# Nanobody mutants against a stress-response A/B barrel protein

The target is the stress-response A/B barrel domain-containing protein from Pentapetalae.

Target sequence: MGEFKHLAVVKFKDGAAVDEILKGLQDLISQVDTVKSFEWGQDLESHEMVRQGFTHVFTVTFGTKDEFDAYVAHPKHVEFSTVFLAAIEKVVVLDFHSISVKPTPAA

Starting binder, a nanobody numbered straight along its chain: QVQLQESGGGLVEAGGSLRLSCLGSGLEEPFRVMGWFRQAPGKEREFVASILSNGKTKNYADSVKGRFTISRDNAKNTVYLQMSSLKPEDTAVYYCAGLLESLRWVWGQGTQVTVSS

The structures and the binding effects described here are all computed, not measured, and any of them could be wrong.

## 1. Tyrosine in place of Thr57

I'm planning to introduce tyrosine in place of Thr57, in the binder's CDR2. The threonine only grazes Asp69, Ala70 and Ala73 on a helix of the target. What happens to binding?

Result: Binding increases, according to the prediction. Tyr57 hydrogen-bonds to the backbone of the target's Asp66 and lies against Asp69 and Ala70. Nearby, the binder's Val33 now meets Val72 and Ala73, and its Lys56 forms a salt bridge with Asp66, while Asn59 loses its packing against Ala73. The likely reason is reach: a large aromatic side chain with a hydroxyl covers more of this helix than a small threonine can. The substitution is kept.

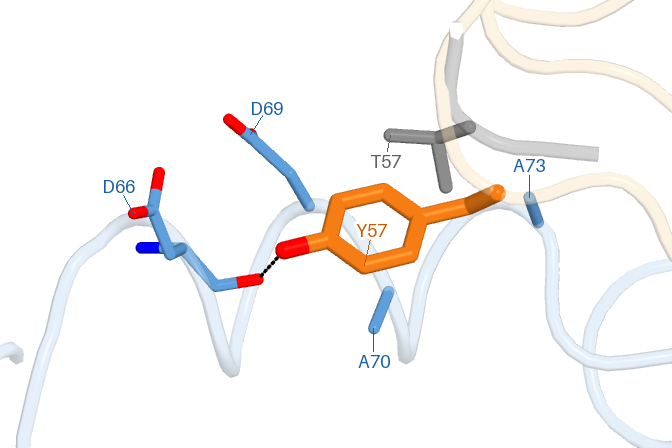
Tyrosine in place of Thr57, with the old side chain gray, the new one orange, and the target's Asp66, Asp69, Ala70 and Ala73 blue. The close-ups each come from a single predicted structure, whose polar contacts are dashed; the text goes by what most predictions agree on, which may be fewer bonds.

## 2. Tyrosine in place of Leu103

After tyrosine in place of Leu103, how well does this binder bind? The leucine sits in CDR3 and rests on a single target residue, Leu85.

Result: Probably better than before. Tyr103 keeps Leu85 and adds His6 and Val93, two residues on the target's strands. Tyr57 also gains packing against Asp66. The larger aromatic ring probably helps by spanning a patch that leucine covers only in part. This substitution joins the best design so far.

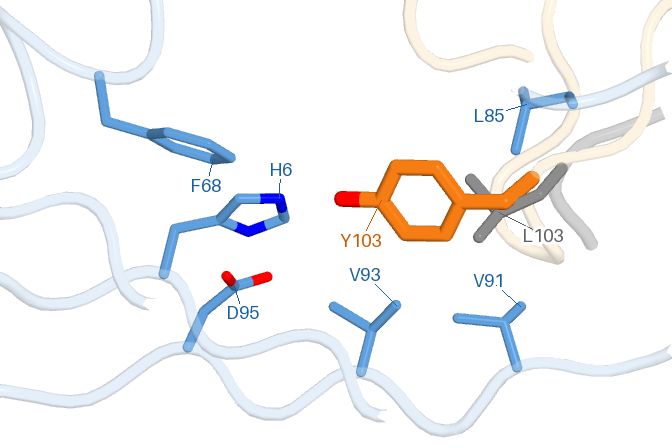
Tyrosine in place of Leu103, shown with the target's His6, Phe68, Leu85, Val91, Val93 and Asp95.

## 3. Threonine in place of Glu28

In a hypothetical where the best design so far acquires threonine in place of Glu28, which direction would binding move? This CDR1 glutamate has no steady contact with the target.

Result: Probably nowhere; it stays flat. Thr28 finds no steady contact either. Removing a negative charge seems to matter little at a position this detached from the interface. The glutamate stays.

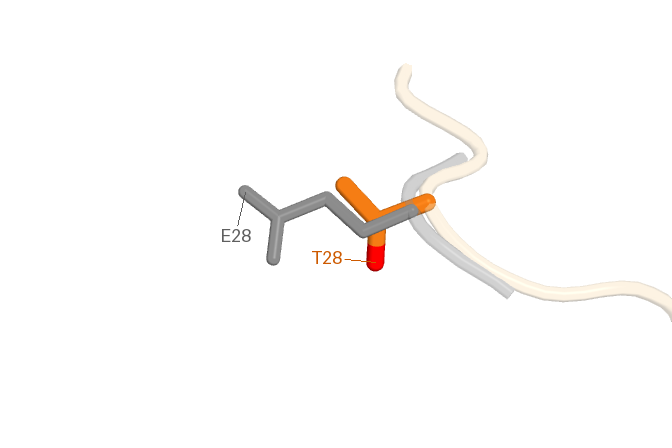
Threonine in place of Glu28, with no target residue close enough to be drawn.

## 4. Arginine in place of Tyr57

If you have time, could you check for me whether arginine in place of Tyr57 gives the target a stronger partner than the best design so far? The tyrosine hydrogen-bonds to Asp66 and packs against Asp66, Asp69 and Ala70.

Result: No, a much weaker one, by prediction. Arg57 does form a salt bridge with Asp66, but it keeps only Ala70 as a packing partner. The salt bridge from the binder's Lys56 to Asp66 disappears, and Leu52 loses Val72 and Ala73. Tyr103 gains a hydrogen bond to Asp95, which does not appear to compensate. Perhaps two positive side chains compete for one aspartate, so the new charge replaces an attraction rather than adding one. Tyr57 stays.

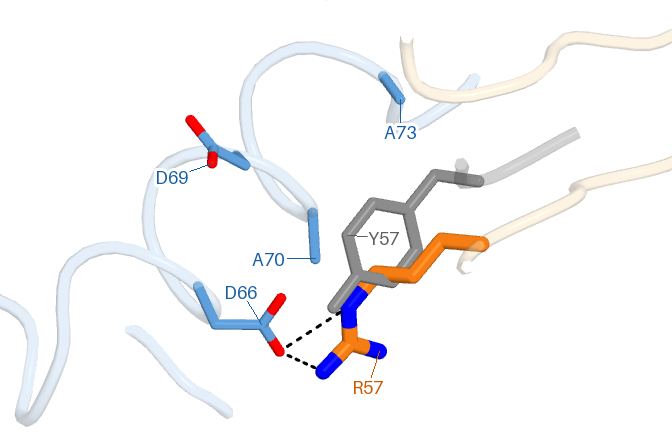
Arginine in place of Tyr57, shown with the target's Asp66, Asp69, Ala70 and Ala73.

## 5. Lysine in place of Arg32

After lysine in place of Arg32, does the binder bind the target more or less avidly? This CDR1 arginine makes only slight contact with the target's Val72 and Asp95.

Result: More avidly, it seems. Lys32 settles against Val72, a firmer contact than the arginine has. Both residues are positively charged, so the gain probably comes from how the side chain rests on the valine, not from a change in charge. The lysine is carried forward.

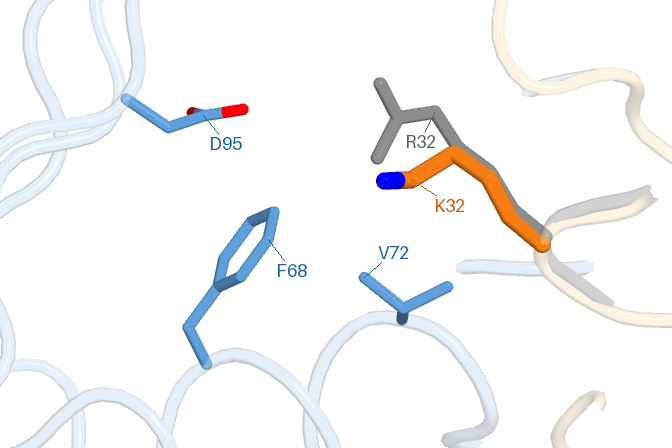
Lysine in place of Arg32, shown with the target's Phe68, Val72 and Asp95.

## 6. Leucine in place of Trp105

I'm planning to introduce leucine in place of Trp105. This CDR3 tryptophan packs against the target's Val78 and Thr82 and hydrogen-bonds to Ser81. What happens to binding?

Result: Binding decreases, and the predicted loss is large. Leu105 keeps only Thr82. Tyr103 also loses Leu85, while Phe37 picks up Glu79. Leucine is smaller and cannot hydrogen-bond through its side chain, which probably accounts for much of the drop. The tryptophan stays.

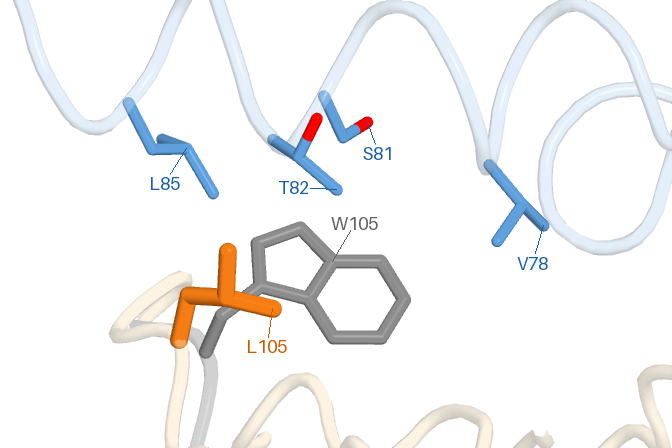
Leucine in place of Trp105, shown with the target's Val78, Ser81, Thr82 and Leu85.

## 7. Arginine in place of Leu52

After arginine in place of Leu52, how well does this binder bind? The leucine, in CDR2, packs against Asp69, Val72 and Ala73 on the target helix.

Result: Probably far less well than before. The contacts alone do not explain this. Arg52 keeps all three partners and adds a salt bridge to Asp69 and a hydrogen bond to that residue's backbone, and Tyr57 gains a hydrogen bond to the backbone of Asp66. The one listed loss is Lys32's contact with Val72. A possible reason is the cost of placing a charge beside the apolar Val72 and Ala73. Leu52 stays.

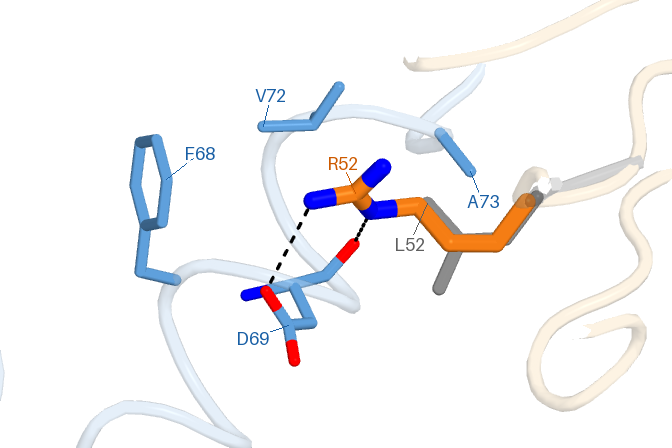
Arginine in place of Leu52, shown with the target's Phe68, Asp69, Val72 and Ala73.

## 8. Tyrosine in place of Leu99

In a hypothetical where the best design so far acquires tyrosine in place of Leu99, which direction would binding move? The leucine, in CDR3, lightly brushes His77 and Leu85 of the target.

Result: Downward, most likely, and by a large margin. Tyr99 itself packs against Val72 and Leu85, and Tyr103 gains a hydrogen bond to Asp95. But Val33 loses Ala73, Leu52 loses Val72, and Tyr57 trades its hydrogen bond to the side chain of Asp66 for one to the backbone. The bulkier ring may be crowding its neighbors out of good positions. The leucine stays.

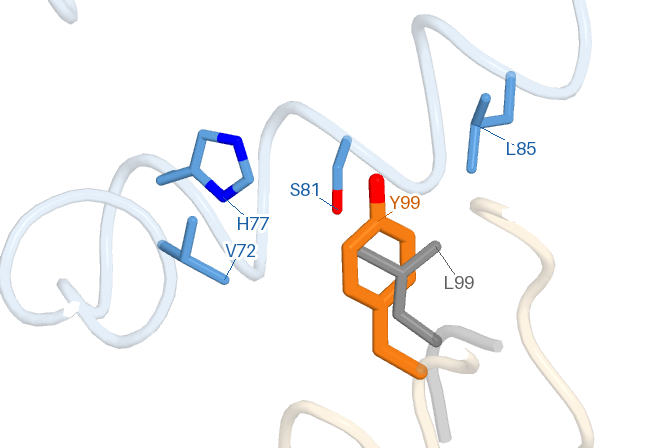
Tyrosine in place of Leu99, shown with the target's Val72, His77, Ser81 and Leu85.

## 9. Isoleucine in place of Val33

If you have time, could you check for me whether isoleucine in place of Val33 gives the target a stronger partner than the best design so far? The valine, in CDR1, packs against Val72 and Ala73.

Result: No, a weaker one, by prediction. Ile33 keeps Ala73 but loses Val72, and Phe37 gains a contact with Thr82. Both side chains are apolar, so the slightly larger size of isoleucine is the likelier problem in this snug spot. Val33 stays.

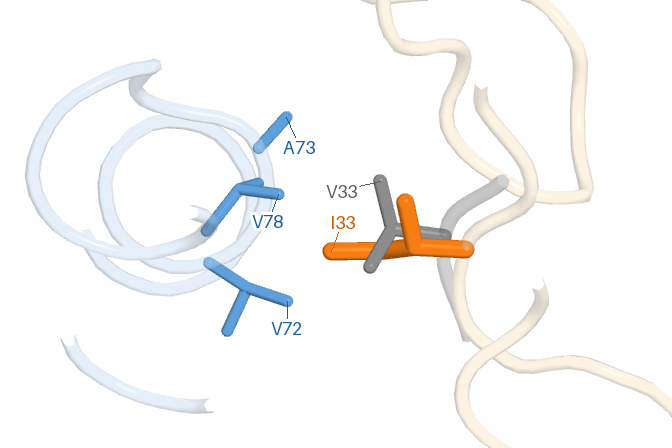
Isoleucine in place of Val33, shown with the target's Val72, Ala73 and Val78.

## 10. Valine in place of Leu52

After valine in place of Leu52, does the binder bind the target more or less avidly? The leucine still rests on Asp69, Val72 and Ala73.

Result: Much less avidly, it seems. Val52 has only faint contact with Asp69 and Ala73, and none with Val72. The side chain remains apolar but is shorter, so it probably fails to fill the space against the helix. Leu52 stays.

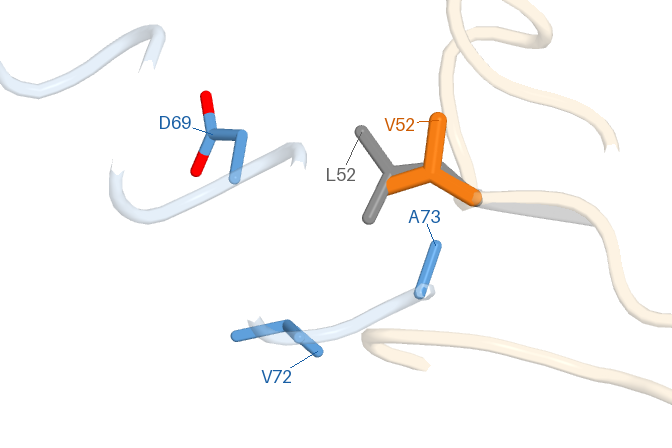
Valine in place of Leu52, shown with the target's Asp69, Val72 and Ala73.

## 11. Histidine in place of Tyr103

I'm planning to introduce histidine in place of Tyr103, which packs against the target's His6, Leu85 and Val93. What happens to binding?

Result: Binding decreases, in the model's estimate. His103 holds on to Leu85 and Val93 but no longer reaches His6. Histidine is also aromatic, but it is smaller and more polar, which probably suits this largely apolar patch less well. The tyrosine stays.

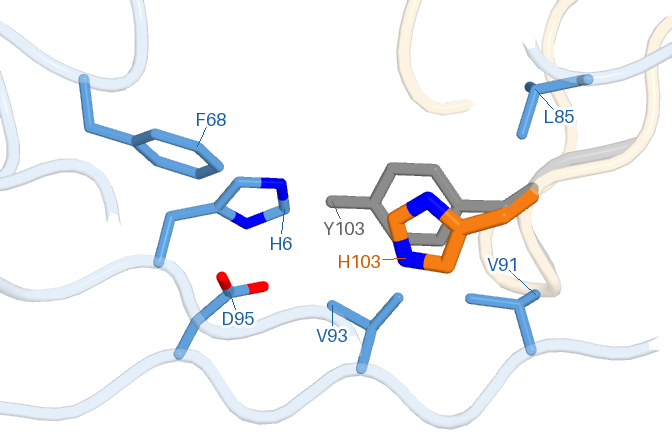
Histidine in place of Tyr103, shown with the target's His6, Phe68, Leu85, Val91, Val93 and Asp95.

## 12. Glutamine in place of Leu52

After glutamine in place of Leu52, how well does this binder bind? The leucine's partners are again Asp69, Val72 and Ala73.

Result: Probably far less well than before. Gln52 keeps Asp69 and loses both apolar partners, Val72 and Ala73. Its polar amide is likely a poor match for them. Leu52 stays.

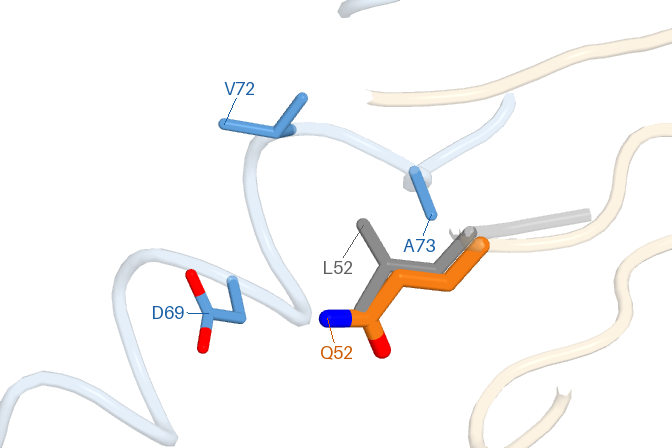
Glutamine in place of Leu52, shown with the target's Asp69, Val72 and Ala73.

## 13. Glutamate in place of Ser50

In a hypothetical where the best design so far acquires glutamate in place of Ser50, which direction would binding move? This small CDR2 serine hydrogen-bonds to the backbone of the target's Ala73.

Result: Downward, most likely, and steeply. The model cannot settle on a reliable placement for this mutant at the interface, so there are no new contacts to read. Glutamate is both larger and negatively charged, and either property could be the trouble where a small serine fits. Ser50 stays.

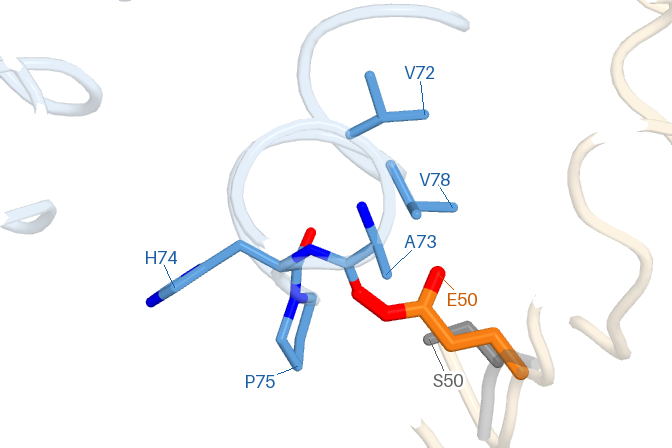
Glutamate in place of Ser50, shown with the target's Val72, Ala73, His74, Pro75 and Val78.

## 14. Threonine in place of Tyr57

If you have time, could you check for me whether threonine in place of Tyr57 gives the target a stronger partner than the best design so far? This restores the starting residue, giving up a tyrosine that hydrogen-bonds to Asp66 and packs against Asp66, Asp69 and Ala70.

Result: No, a much weaker one, by prediction. Thr57 makes only passing contact with Ala73. Lys56 loses its salt bridge with Asp66, and Lys32 loses Val72. Threonine is probably too small to cover this stretch of helix. Tyr57 stays.

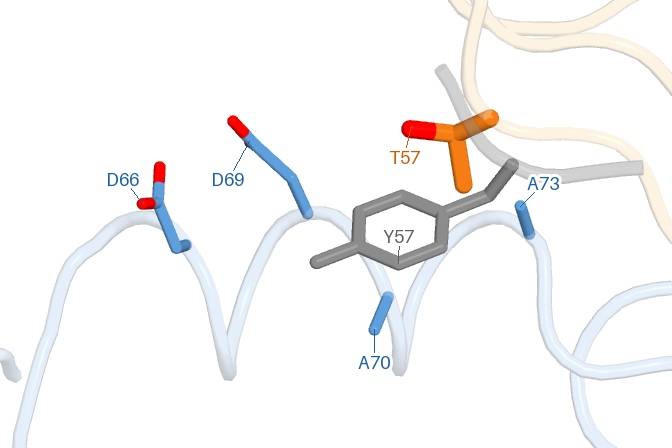
Threonine in place of Tyr57, shown with the target's Asp66, Asp69, Ala70 and Ala73.

## 15. Glutamine in place of Asn59

After glutamine in place of Asn59, does the binder bind the target more or less avidly? The asparagine, in CDR2, hydrogen-bonds to the backbone of Ala73 and packs against Pro75.

Result: Less avidly, it seems. Gln59 packs against both Ala73 and Pro75, but the hydrogen bond is gone, and Lys32 loses Val72. Glutamine carries the same amide on a longer side chain, so length is the likely reason the bond is missed. Asn59 stays.

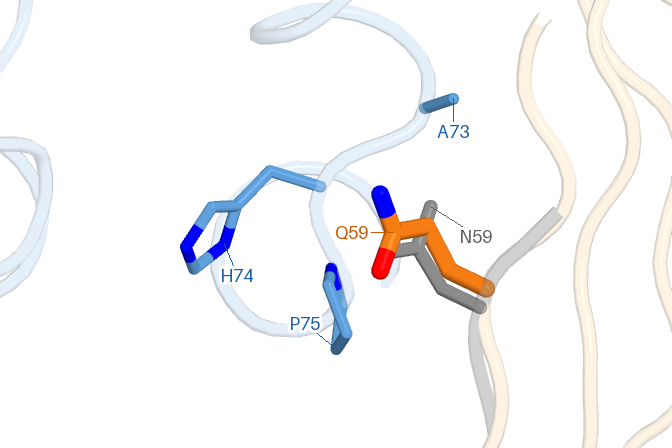
Glutamine in place of Asn59, shown with the target's Ala73, His74 and Pro75.

## 16. Asparagine in place of Tyr103

I'm planning to introduce asparagine in place of Tyr103, the CDR3 residue lying against His6, Leu85 and Val93. What happens to binding?

Result: Binding decreases, with a large predicted drop. Asn103 keeps only Leu85, and Lys32 loses Val72. Asparagine is small, polar and not aromatic, so it probably leaves much of the patch uncovered. Tyr103 stays.

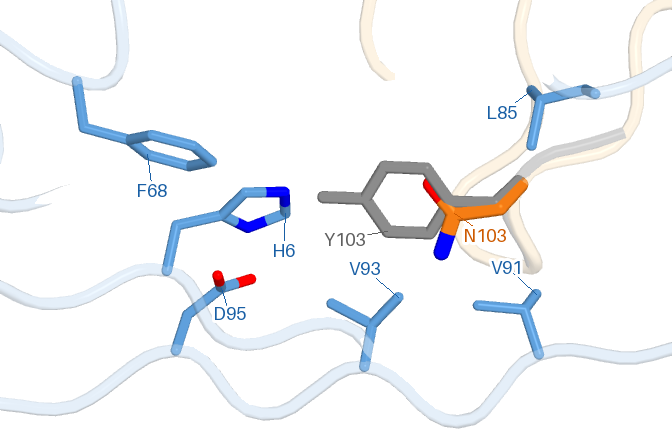
Asparagine in place of Tyr103, shown with the target's His6, Phe68, Leu85, Val91, Val93 and Asp95.

## 17. Arginine in place of Asn59

After arginine in place of Asn59, how well does this binder bind? The asparagine's hydrogen bond to the backbone of Ala73 and its contact with Pro75 are both at stake.

Result: Probably far less well than before. Arg59 packs against Ala73 and Pro75 without the hydrogen bond. Lys32 loses Val72 and Val33 loses Ala73, while Trp105 gains packing against Ser81. The long, charged side chain probably fits poorly where a compact amide sits well. Asn59 stays.

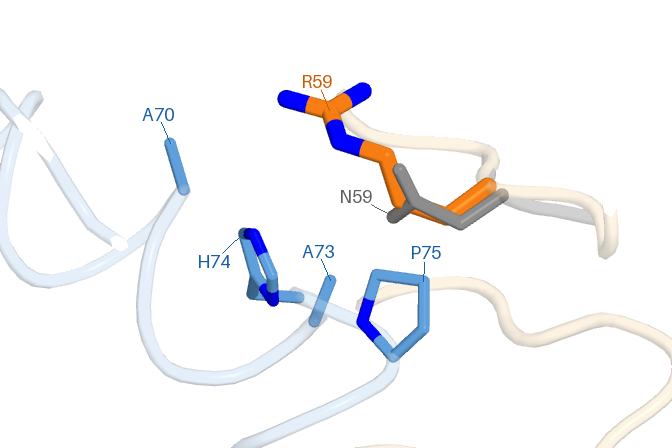
Arginine in place of Asn59, shown with the target's Ala70, Ala73, His74 and Pro75.

## The final design

The best design overall carries three substitutions: tyrosine in place of Thr57, tyrosine in place of Leu103, and lysine in place of Arg32. It is predicted to bind far better than the starting nanobody.

Final binder sequence: QVQLQESGGGLVEAGGSLRLSCLGSGLEEPFKVMGWFRQAPGKEREFVASILSNGKYKNYADSVKGRFTISRDNAKNTVYLQMSSLKPEDTAVYYCAGLLESYRWVWGQGTQVTVSS

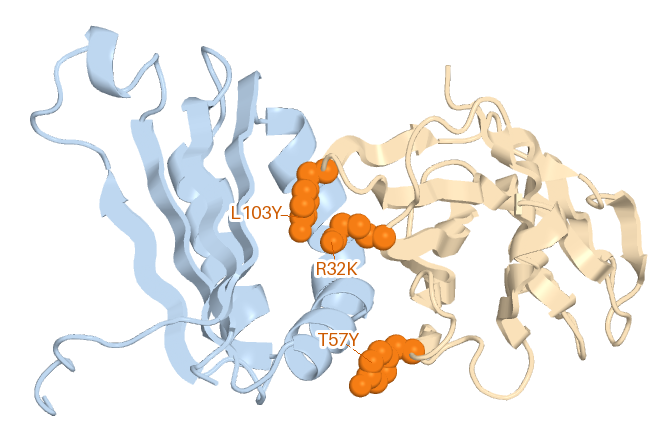
The whole final complex, with the target pale blue, the binder pale orange, and the side chains that differ from the start as orange spheres.

## What this target wants from a binder

The predictions favor a binder that covers the target's helix from Asp66 to Leu85 and reaches across to the strand residues His6 and Val93.

At position 57 they favor tyrosine, which combines aromatic packing with a hydrogen bond to Asp66. Threonine is too slight, and arginine does poorly despite its salt bridge. At position 103 they again favor tyrosine: histidine costs less than asparagine, which suggests that a broad aromatic surface matters there. Trp105 looks important too, though leucine is the only replacement tried.

Position 52 calls for leucine. A shorter apolar side chain, a polar one and a charged one are all predicted to be far worse. Val33 also looks closely fitted, since even isoleucine costs something. At position 32, lysine is preferred to arginine.

Ser50 and Asn59 each hydrogen-bond to the backbone of Ala73, and both seem best left as they are. The two longer replacements at position 59 lose that bond, and glutamate at position 50 upsets the whole predicted fit.

What to avoid, then, is adding bulk or charge where the fit is already close, including a large ring at position 99. A new salt bridge is no guarantee of a gain: arginine forms one at position 52 and at position 57, and both mutants are predicted to be far weaker. Position 28, away from the interface, offers little leverage on the evidence of its single substitution.